Biochemist: The target is an isochorismatase from Thiopseudomonas alkaliphila: MLMTAEQSLLLLIDMQDKLVAAVDQPQQLVANCQWLLKLSQLLKVPIAATEQYAKGIGPTVAALQPYLEQVTVVDKTVFSCLASADFSQHYPLAQYQQFVLCGIEAHACILQTALQLLAQNKQVFVVVDSISARQPQDTHYALQRMQQQGAVLVTKEMVGFEWLRDAKHPAFKTFSQEFLR

The starting binder is a nanobody, numbered sequentially along its chain: QVQLQESGGGLVQPGGSLRLSCAASGLTISRHAMGWFRQAPGKEREFVAMIGRTGGTTDYADSVKGRFTISRDNGKNTVYLQMDSLKPEDTAVYYCAAHKYAGRPVTDPEYYDSWGQGTQVTVSS

The two are predicted to dock like this:
């Protein structure tokens, strides 16, 4: 089934400086997450963001902060976003049917969030070029497990084309010129 | 326990200036976009200004653009509203609040919570 802009929430998980520095391909990860945040702003898709124990680990990477100015950034110590009462208060599940996941780590906060969303009968799309972990093997098996449980594996460009649906969409020219280089 | 406390209101003549403050406790304002709203007697609460989490983005109601400036000091957990060139139409109780939903309009009070008690601004006619 296809992603729709009207039913989607983009969920940016734990893209904090100290965590990102340790994952596989951190610069490409940040660039792809930034690409998704820009896309969400262009198409008016809601953005949710989380940080893991920010007092100890620190803030989200500076390159992403400009896109989070109007986003409540939820601090959590649990790994699944759904296990956080603060997350549920700010991002009620009833308001969204499709969850588009990016961030880190693939086998920890991403995996647990994805599986709990699926258990709540939500559609989960994992943006595979916009997630990472310290070890590529953890990413590999996390993706396999999420897919076996019903998550849909997508790339960032699939997200863009599915939200737009039509080359006649008012934003398509901007998408083509600024995102498809 | 979340508390937002507005201060700095008062009586002023047309053309005058006031600076409102909104001090937060129990809430880390650096995690939220923050807004100022106002309510005149017999009217609904209306949007005045919004400032993003770090101050990188601001928005203003058309009626106050060029006259009002929103700012924040996250180190002091405080938001400010500098009001210049005040008009009688600016008379209202001014409230600050934290924006609660990403992707929802920052101009709609329904998507804010953690409201303060308000501070009265009166511009004599």
């Amino acid at each position: 089934m296809l992603m729709t802009a009207e039913q989607s929430l983009l969920l940016l998980i734990d893209m904090q400086d100290k965590l990102v520095a340790a994952v596989d391909q951190p610069q490409q990860l940040v660039a792809n997450c930034q690409w998704l945040l820009k896309l969400s702003q262009l198409l008016k898709v809601p953005i949710a963001a989380t940080e893991q124990y920010a007092k100890g680990i620190g803030p989200t990477v500076a390159a992403l902060q400009p896109y989070l100015e109007q986003v409540t950034v939820v601090d959590k110590t649990v790994f699944s976003c759904l296990a956080s009462a603060d997350f549920s208060q700010h991002y009620p599940l009833a308001q969204y049917q499709q969850f588009v996941l990016c961030g880190i780590e693939a086998h920890a906060c991403i995996l647990q969030t994805a599986l709990q969303l699926l258990a709540q009968n939500k559609q989960v799309f994992v943006v595979v070029d916009s997630i990472s972990a310290r070890q590529p093997q953890d990413t590999h098996y996390a993706l396999q497990r999420m897919q076996q449980q019903g998550a849909v594996l997508v790339t960032k460009e699939m997200v863009g084309f599915e939200w737009l649906r039509d080359a006649k969409h008012p934003a398509f020219k901007t998408f083509s010129q600024e995102f498809l280089r | 326990q979340v508390q937002l406390q507005e201060s700095g209101g008062g009586l002023v003549q047309p053309g005058g200036s006031l600076r409102l403050s909104c001090a937060a406790s129990g809430l880390t304002i650096s995690r939220h976009a923050m807004g100022w709203f106002r309510q005149a007697p017999g009217k609904e609460r209306e949007f005045v200004a919004m400032i993003g989490r770090t101050g990188g983005t601001t928005d203003y109601a058309d009626s106050v653009k060029g006259r009002f400036t929103i700012s924040r000091d996250n180190g002091k957990n405080t938001v400010y509203l500098q009001m210049d060139s005040l008009k009688p139409e600016d008379t209202a109780v001014y409230y600050c609040a934290a924006h609660k939903y990403a992707g929802r309009p920052v101009t709609d009070p329904e998507y804010y919570d953690s409201w303060g008690q308000g501070t009265q601004v009166t511009v004599s006619s």

How does it sit?

Structural biologist: All three binding loops touch the target. In CDR1, Arg31 forms a salt bridge with target Glu51. CDR2 hydrogen-bonds repeatedly to target Glu69, in a surface loop, while CDR3 reaches target Ile47, Gln70 to Thr72, and the region around Tyr91. Every structure and outcome here is a model's prediction, plausible but untested by experiment.

Biochemist: The first step is K100G, in CDR3, where the lysine only grazes target Thr72 and His90. What happens?

Structural biologist: The predicted effect is positive, and this becomes the baseline. Glycine makes equally little contact, but binder Asp113 gains a hydrogen bond to target His90. Removing the long side chain may make room for it.

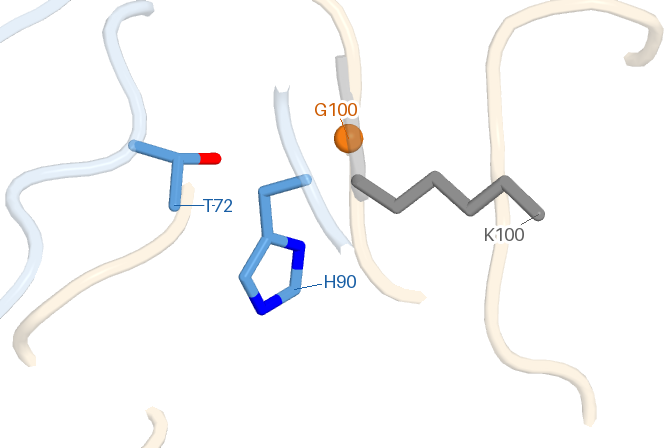
K100G beside target Thr72 and His90, with the old side chain gray, the new one orange and target residues blue. Each close-up shows one of several predicted models, with close polar atoms joined by dashes; a bond that most other predictions lack is treated as absent in the text.

Biochemist: Next come M50R, R53K and V106P. Met50 and Val106 rest against target Gln70; Arg53 hydrogen-bonds to target Gln65 and Glu69 and lies against Val73.

Structural biologist: This is a far poorer predicted binder, and the baseline stays. No reliable pose emerges, so the loss cannot be traced to one substitution.

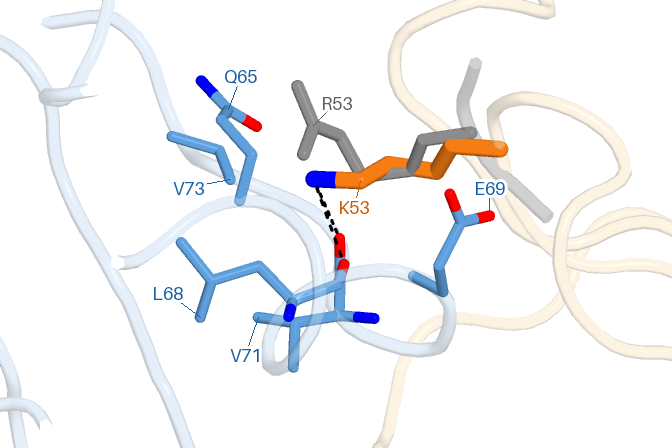
R53K with target Gln65, Leu68, Glu69, Val71 and Val73.

Biochemist: What about Y101I with A102S? Tyr101 leans on target Pro92, and Ala102 on target Ile47 and Val71.

Structural biologist: The prediction is about level, so neither is kept. Ser102 hydrogen-bonds to the backbone of target Ile47, but Ile101 makes only glancing contact. Gains and losses may cancel.

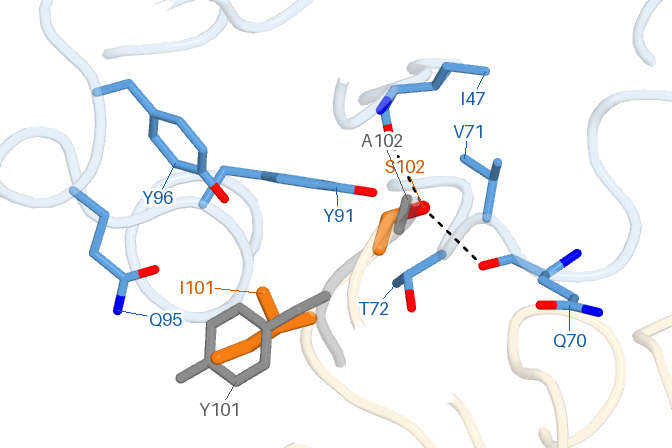
Y101I and A102S near target Ile47, Val71, Tyr91 and Gln95.

Biochemist: Now H99Y, G100S and D113A. His99 bonds through its backbone to target Thr72, Gly100 brushes target Thr72 and His90, and Asp113 bonds to that histidine.

Structural biologist: By the model, this design is more likely to bind, and all three carry forward. Tyr99 keeps the backbone bond, Ser100 takes over bonding to target His90, and Ala113 has no steady contact. Binder Ala102 shifts from target Ile47 and Val71 to Tyr91. The loop may be better seated, though no single substitution can take the credit.

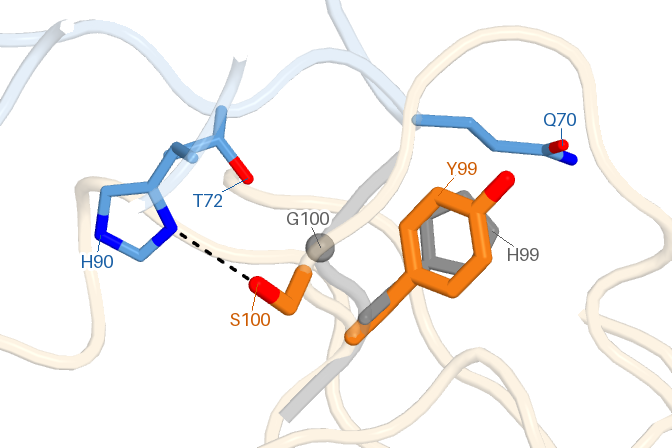
H99Y and G100S with target Gln70, Thr72 and His90.

Biochemist: And G52S with Y101F? Gly52, in CDR2, hardly meets target Glu69, and Tyr101 now just skims target Gln70 and Gln95.

Structural biologist: The predicted effect is strongly negative, so both are dropped. Ser52 bonds to target Glu69 and Phe101 packs against target Gln95 and Tyr96, but binder Arg53 and Gly56 each lose a backbone bond to Glu69. A side chain at 52 may disturb the loop, and new contacts need not compensate.

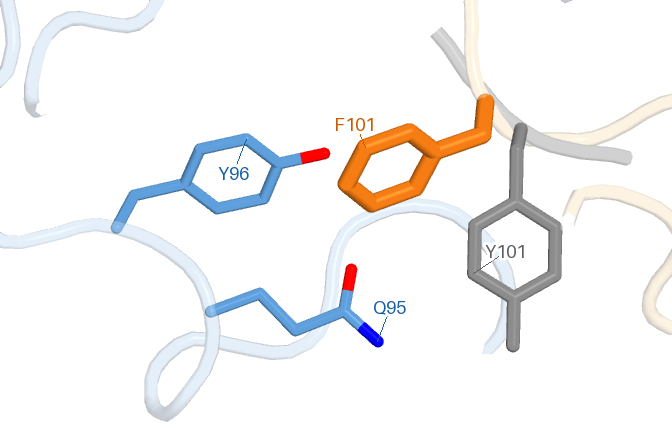
Y101F beside target Gln95 and Tyr96.

Biochemist: The next step pairs G52P with G56L. Gly52 has that faint contact with target Glu69, and the Gly56 backbone hydrogen-bonds to it.

Structural biologist: Binding is much less likely, by the model, and the baseline holds. There is no trustworthy pose to inspect. Glycine allows backbone angles that proline and leucine disfavor, so either could distort the turn.

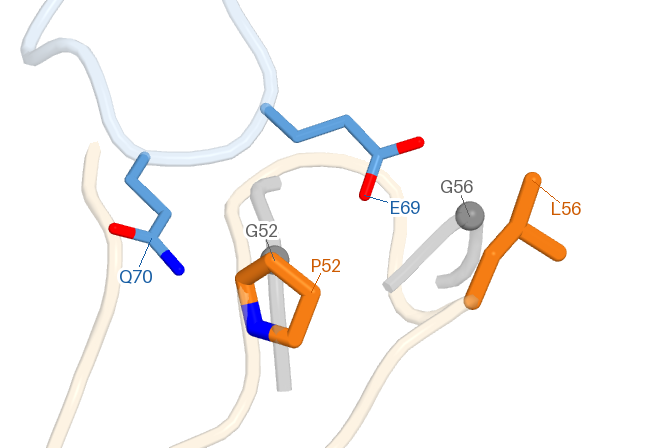
G52P and G56L with target Glu69 and Gln70.

Biochemist: What does R53Y do alone? The arginine bonds to target Gln65, the Leu68 backbone and Glu69, and packs against Glu69 and Val73.

Structural biologist: It gives a far poorer predicted binder and is set aside. The model finds no dependable placement. A rigid ring probably cannot reproduce arginine's flexible reach and multiple hydrogen-bond donors.

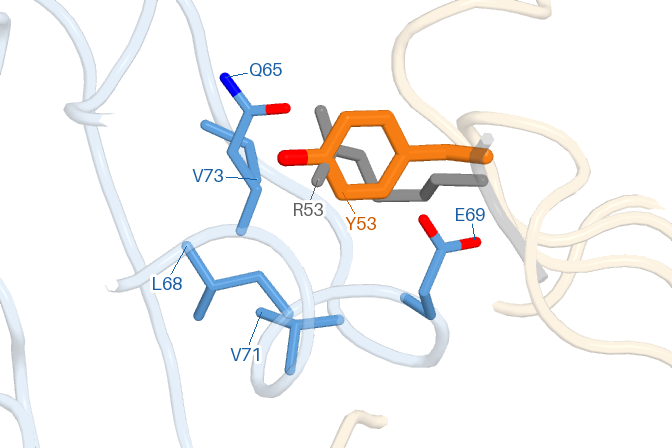
R53Y with target Gln65, Leu68, Glu69, Val71 and Val73.

Biochemist: Then T57D, where the threonine lies against target Glu69?

Structural biologist: The predicted effect is roughly neutral, and threonine stays. Aspartate keeps the packing and adds a hydrogen bond to target Gln70, perhaps offset by placing a negative charge beside the glutamate.

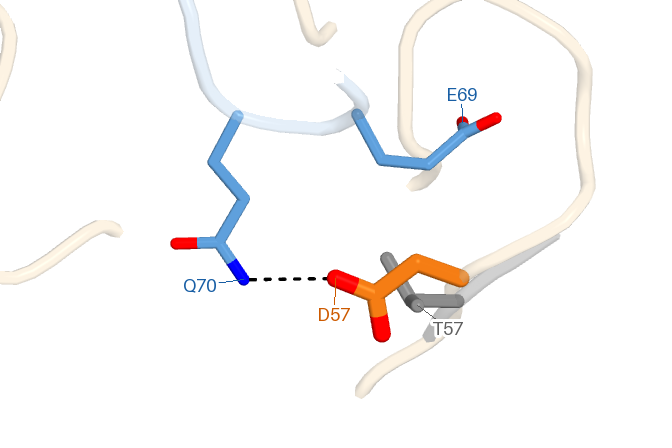
T57D beside target Glu69 and Gln70.

Biochemist: Y101I and A102S return on the current baseline. Tyr101 skims target Gln70 and Gln95, while Ala102 rests on target Pro46 and Tyr91.

Structural biologist: This time the pair makes a better predicted binder and is kept. Ile101 again touches little, but Ser102 hydrogen-bonds to target Tyr91 and the Thr72 backbone. The intervening substitutions at binder positions 99, 100 and 113 may have brought it within reach of these partners. The same pair can fare differently in a different setting.

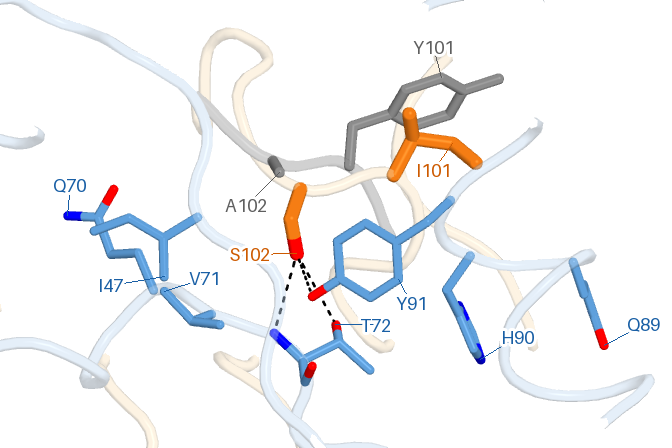
Y101I and A102S near target Thr72, His90 and Tyr91.

Biochemist: How about R53L? Arg53 still spans target Gln65, Leu68, Glu69 and Val73.

Structural biologist: The design is far less likely to bind, by the model, so arginine remains. Leucine preserves the backbone bonds to target Glu69 but loses the bonds to Gln65 and Leu68 and the packing on Val73. Binder Ser100 also loses a bond to target His90. A shorter, nonpolar side chain apparently cannot do arginine's job.

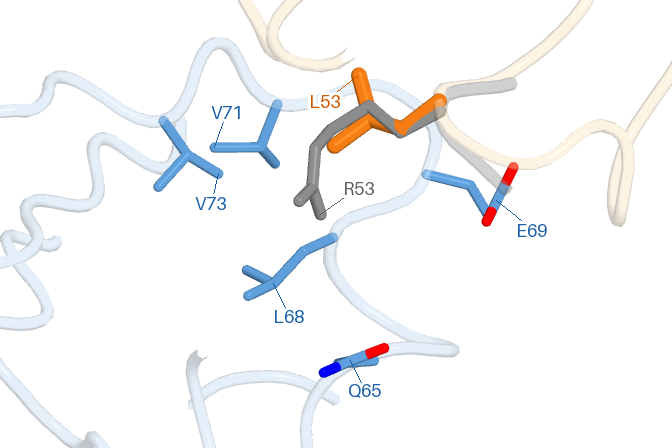
R53L with target Gln65, Leu68, Glu69, Val71 and Val73.

Biochemist: R31K keeps a positive charge. Arg31 pairs with target Glu51, bonds twice to the Val73 backbone and lies against Asp75.

Structural biologist: The predicted effect is negative, and the baseline is unchanged. Lysine retains the salt bridge and the backbone-to-backbone bond, but loses the other bond to target Val73 and the Asp75 contact. Arginine's broad, flat tip seems to matter beyond its charge.

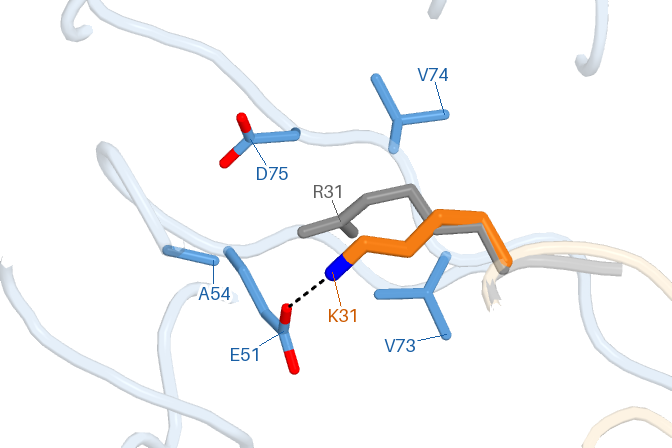
R31K with target Glu51, Val73 and Asp75.

Biochemist: Next are G52N and I101S. Gly52 grazes target Glu69; Ile101 grazes target Gln89, His90 and Gln95.

Structural biologist: Together they make a much poorer predicted binder, and neither stays. Ser101 touches little. Asn52 packs against target Glu69 and Gln70, while binder Gly56 loses its bond to Glu69 and Thr57 its packing. Crowding at 52 would fit all three replacements there, although each came with another substitution.

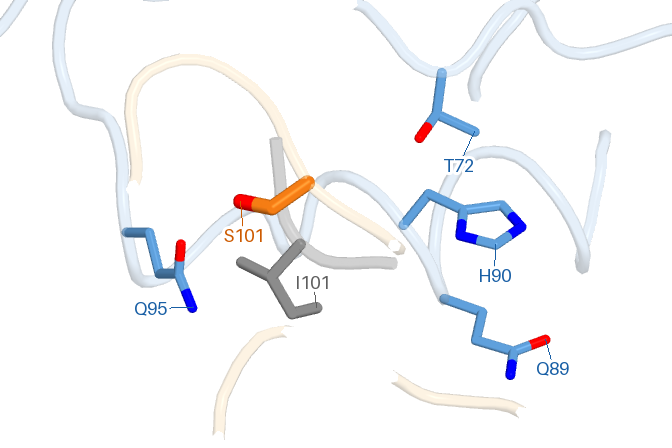
I101S near target Thr72, Gln89, His90 and Gln95.

Biochemist: And T28D with T54R? Thr28, in CDR1, has no steady contact, and Thr54 bonds to target Glu69 through both backbone and side chain.

Structural biologist: The model finds this more likely to bind, making it the baseline. Asp28 also lacks steady contact. Arg54 gives up the side-chain bond but keeps the backbone one and packs against target Gln65. Binder Thr57 gains a backbone bond to target Glu69 as Arg53 loses one. Extra packing and positive charge near the glutamate may help, but Asp28 could contribute too.

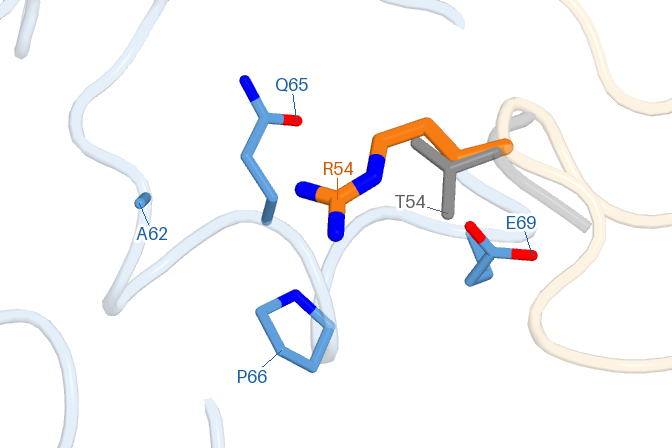
T54R with target Ala62, Gln65, Pro66 and Glu69.

Biochemist: Now R54T, S100G and T107S. Arg54 touches target Gln65 and Glu69, Ser100 bonds to target Thr72 and His90, and Thr107 has no regular partner.

Structural biologist: The predicted effect is negative, so none is retained. Thr54 regains its side-chain bond to target Glu69 but lacks the Gln65 packing, and Ser107 makes no steady contact. Gly100 loses the bonds to target His90, and binder Ser102 loses those to target Thr72 and Tyr91. A looser CDR3 is one plausible explanation.

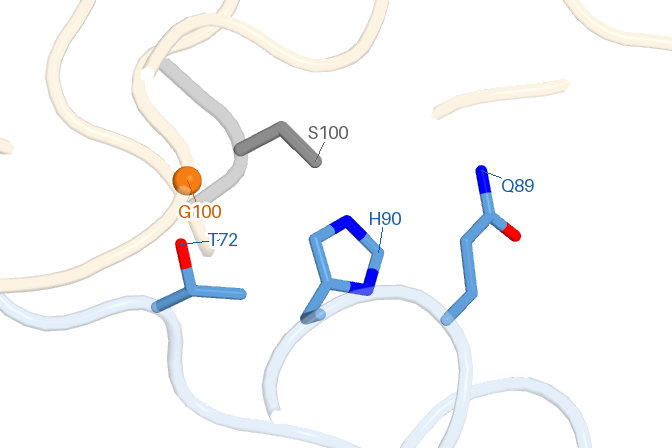
S100G with target Thr72, Gln89 and His90.

Biochemist: What of R31N with R53Q? Arg31 engages target Glu51, Val73 and Asp75, and Arg53 engages target Gln65, Leu68, Glu69 and Val73.

Structural biologist: That is a far poorer predicted binder, leaving the baseline in place. Asn31 loses the salt bridge and the target Asp75 contact. Gln53 bonds to the backbone of target Leu68, Glu69 and Val71 but misses Gln65 and Val73. These amides probably lack the necessary reach and charge.

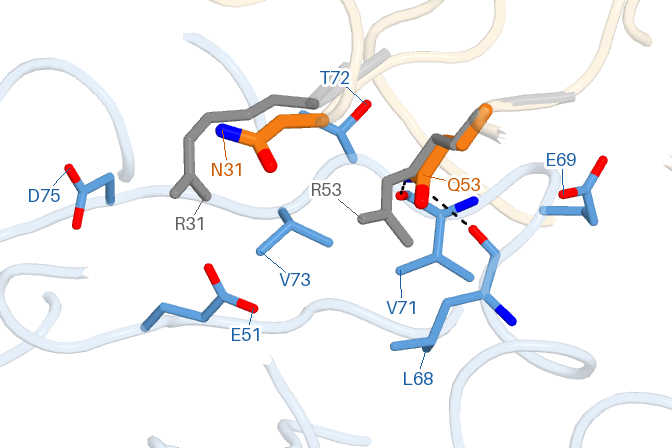
R31N and R53Q with target Glu51, Leu68, Glu69, Val71, Val73 and Asp75.

Biochemist: Which design comes out best overall?

Structural biologist: The one carrying T28D, T54R, H99Y, K100S, Y101I, A102S and D113A. It is a far better predicted binder than the start, with a confidently modelled interface: QVQLQESGGGLVQPGGSLRLSCAASGLDISRHAMGWFRQAPGKEREFVAMIGRRGGTTDYADSVKGRFTISRDNGKNTVYLQMDSLKPEDTAVYYCAAYSISGRPVTDPEYYASWGQGTQVTVSS

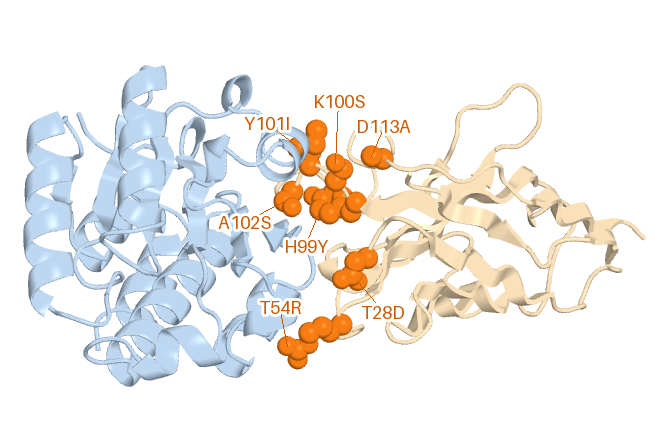
The final complex, with the target pale blue, the binder pale orange and side chains that differ from the start as orange spheres.

Biochemist: So what does this target want from a binder?

Structural biologist: The predictions favor arginine at binder position 31, facing target Glu51, Val73 and Asp75, and at 53, bridging target Gln65 to Val73. They favor a CDR2 turn whose backbone cradles target Glu69, with glycines retained at 52 and 56, and possibly arginine at 54.

In CDR3, they favor small hydroxyl side chains: Ser100 for target His90, and Ser102 for target Tyr91 and the Thr72 backbone. Both arrive with other substitutions, including Tyr99 and Ile101, so the support is for the combination. Binder position 57 tolerates threonine or aspartate.

They argue against replacing Arg31 or Arg53, even with lysine at 31, and against adding side-chain contacts at the expense of the backbone bonds around target Glu69.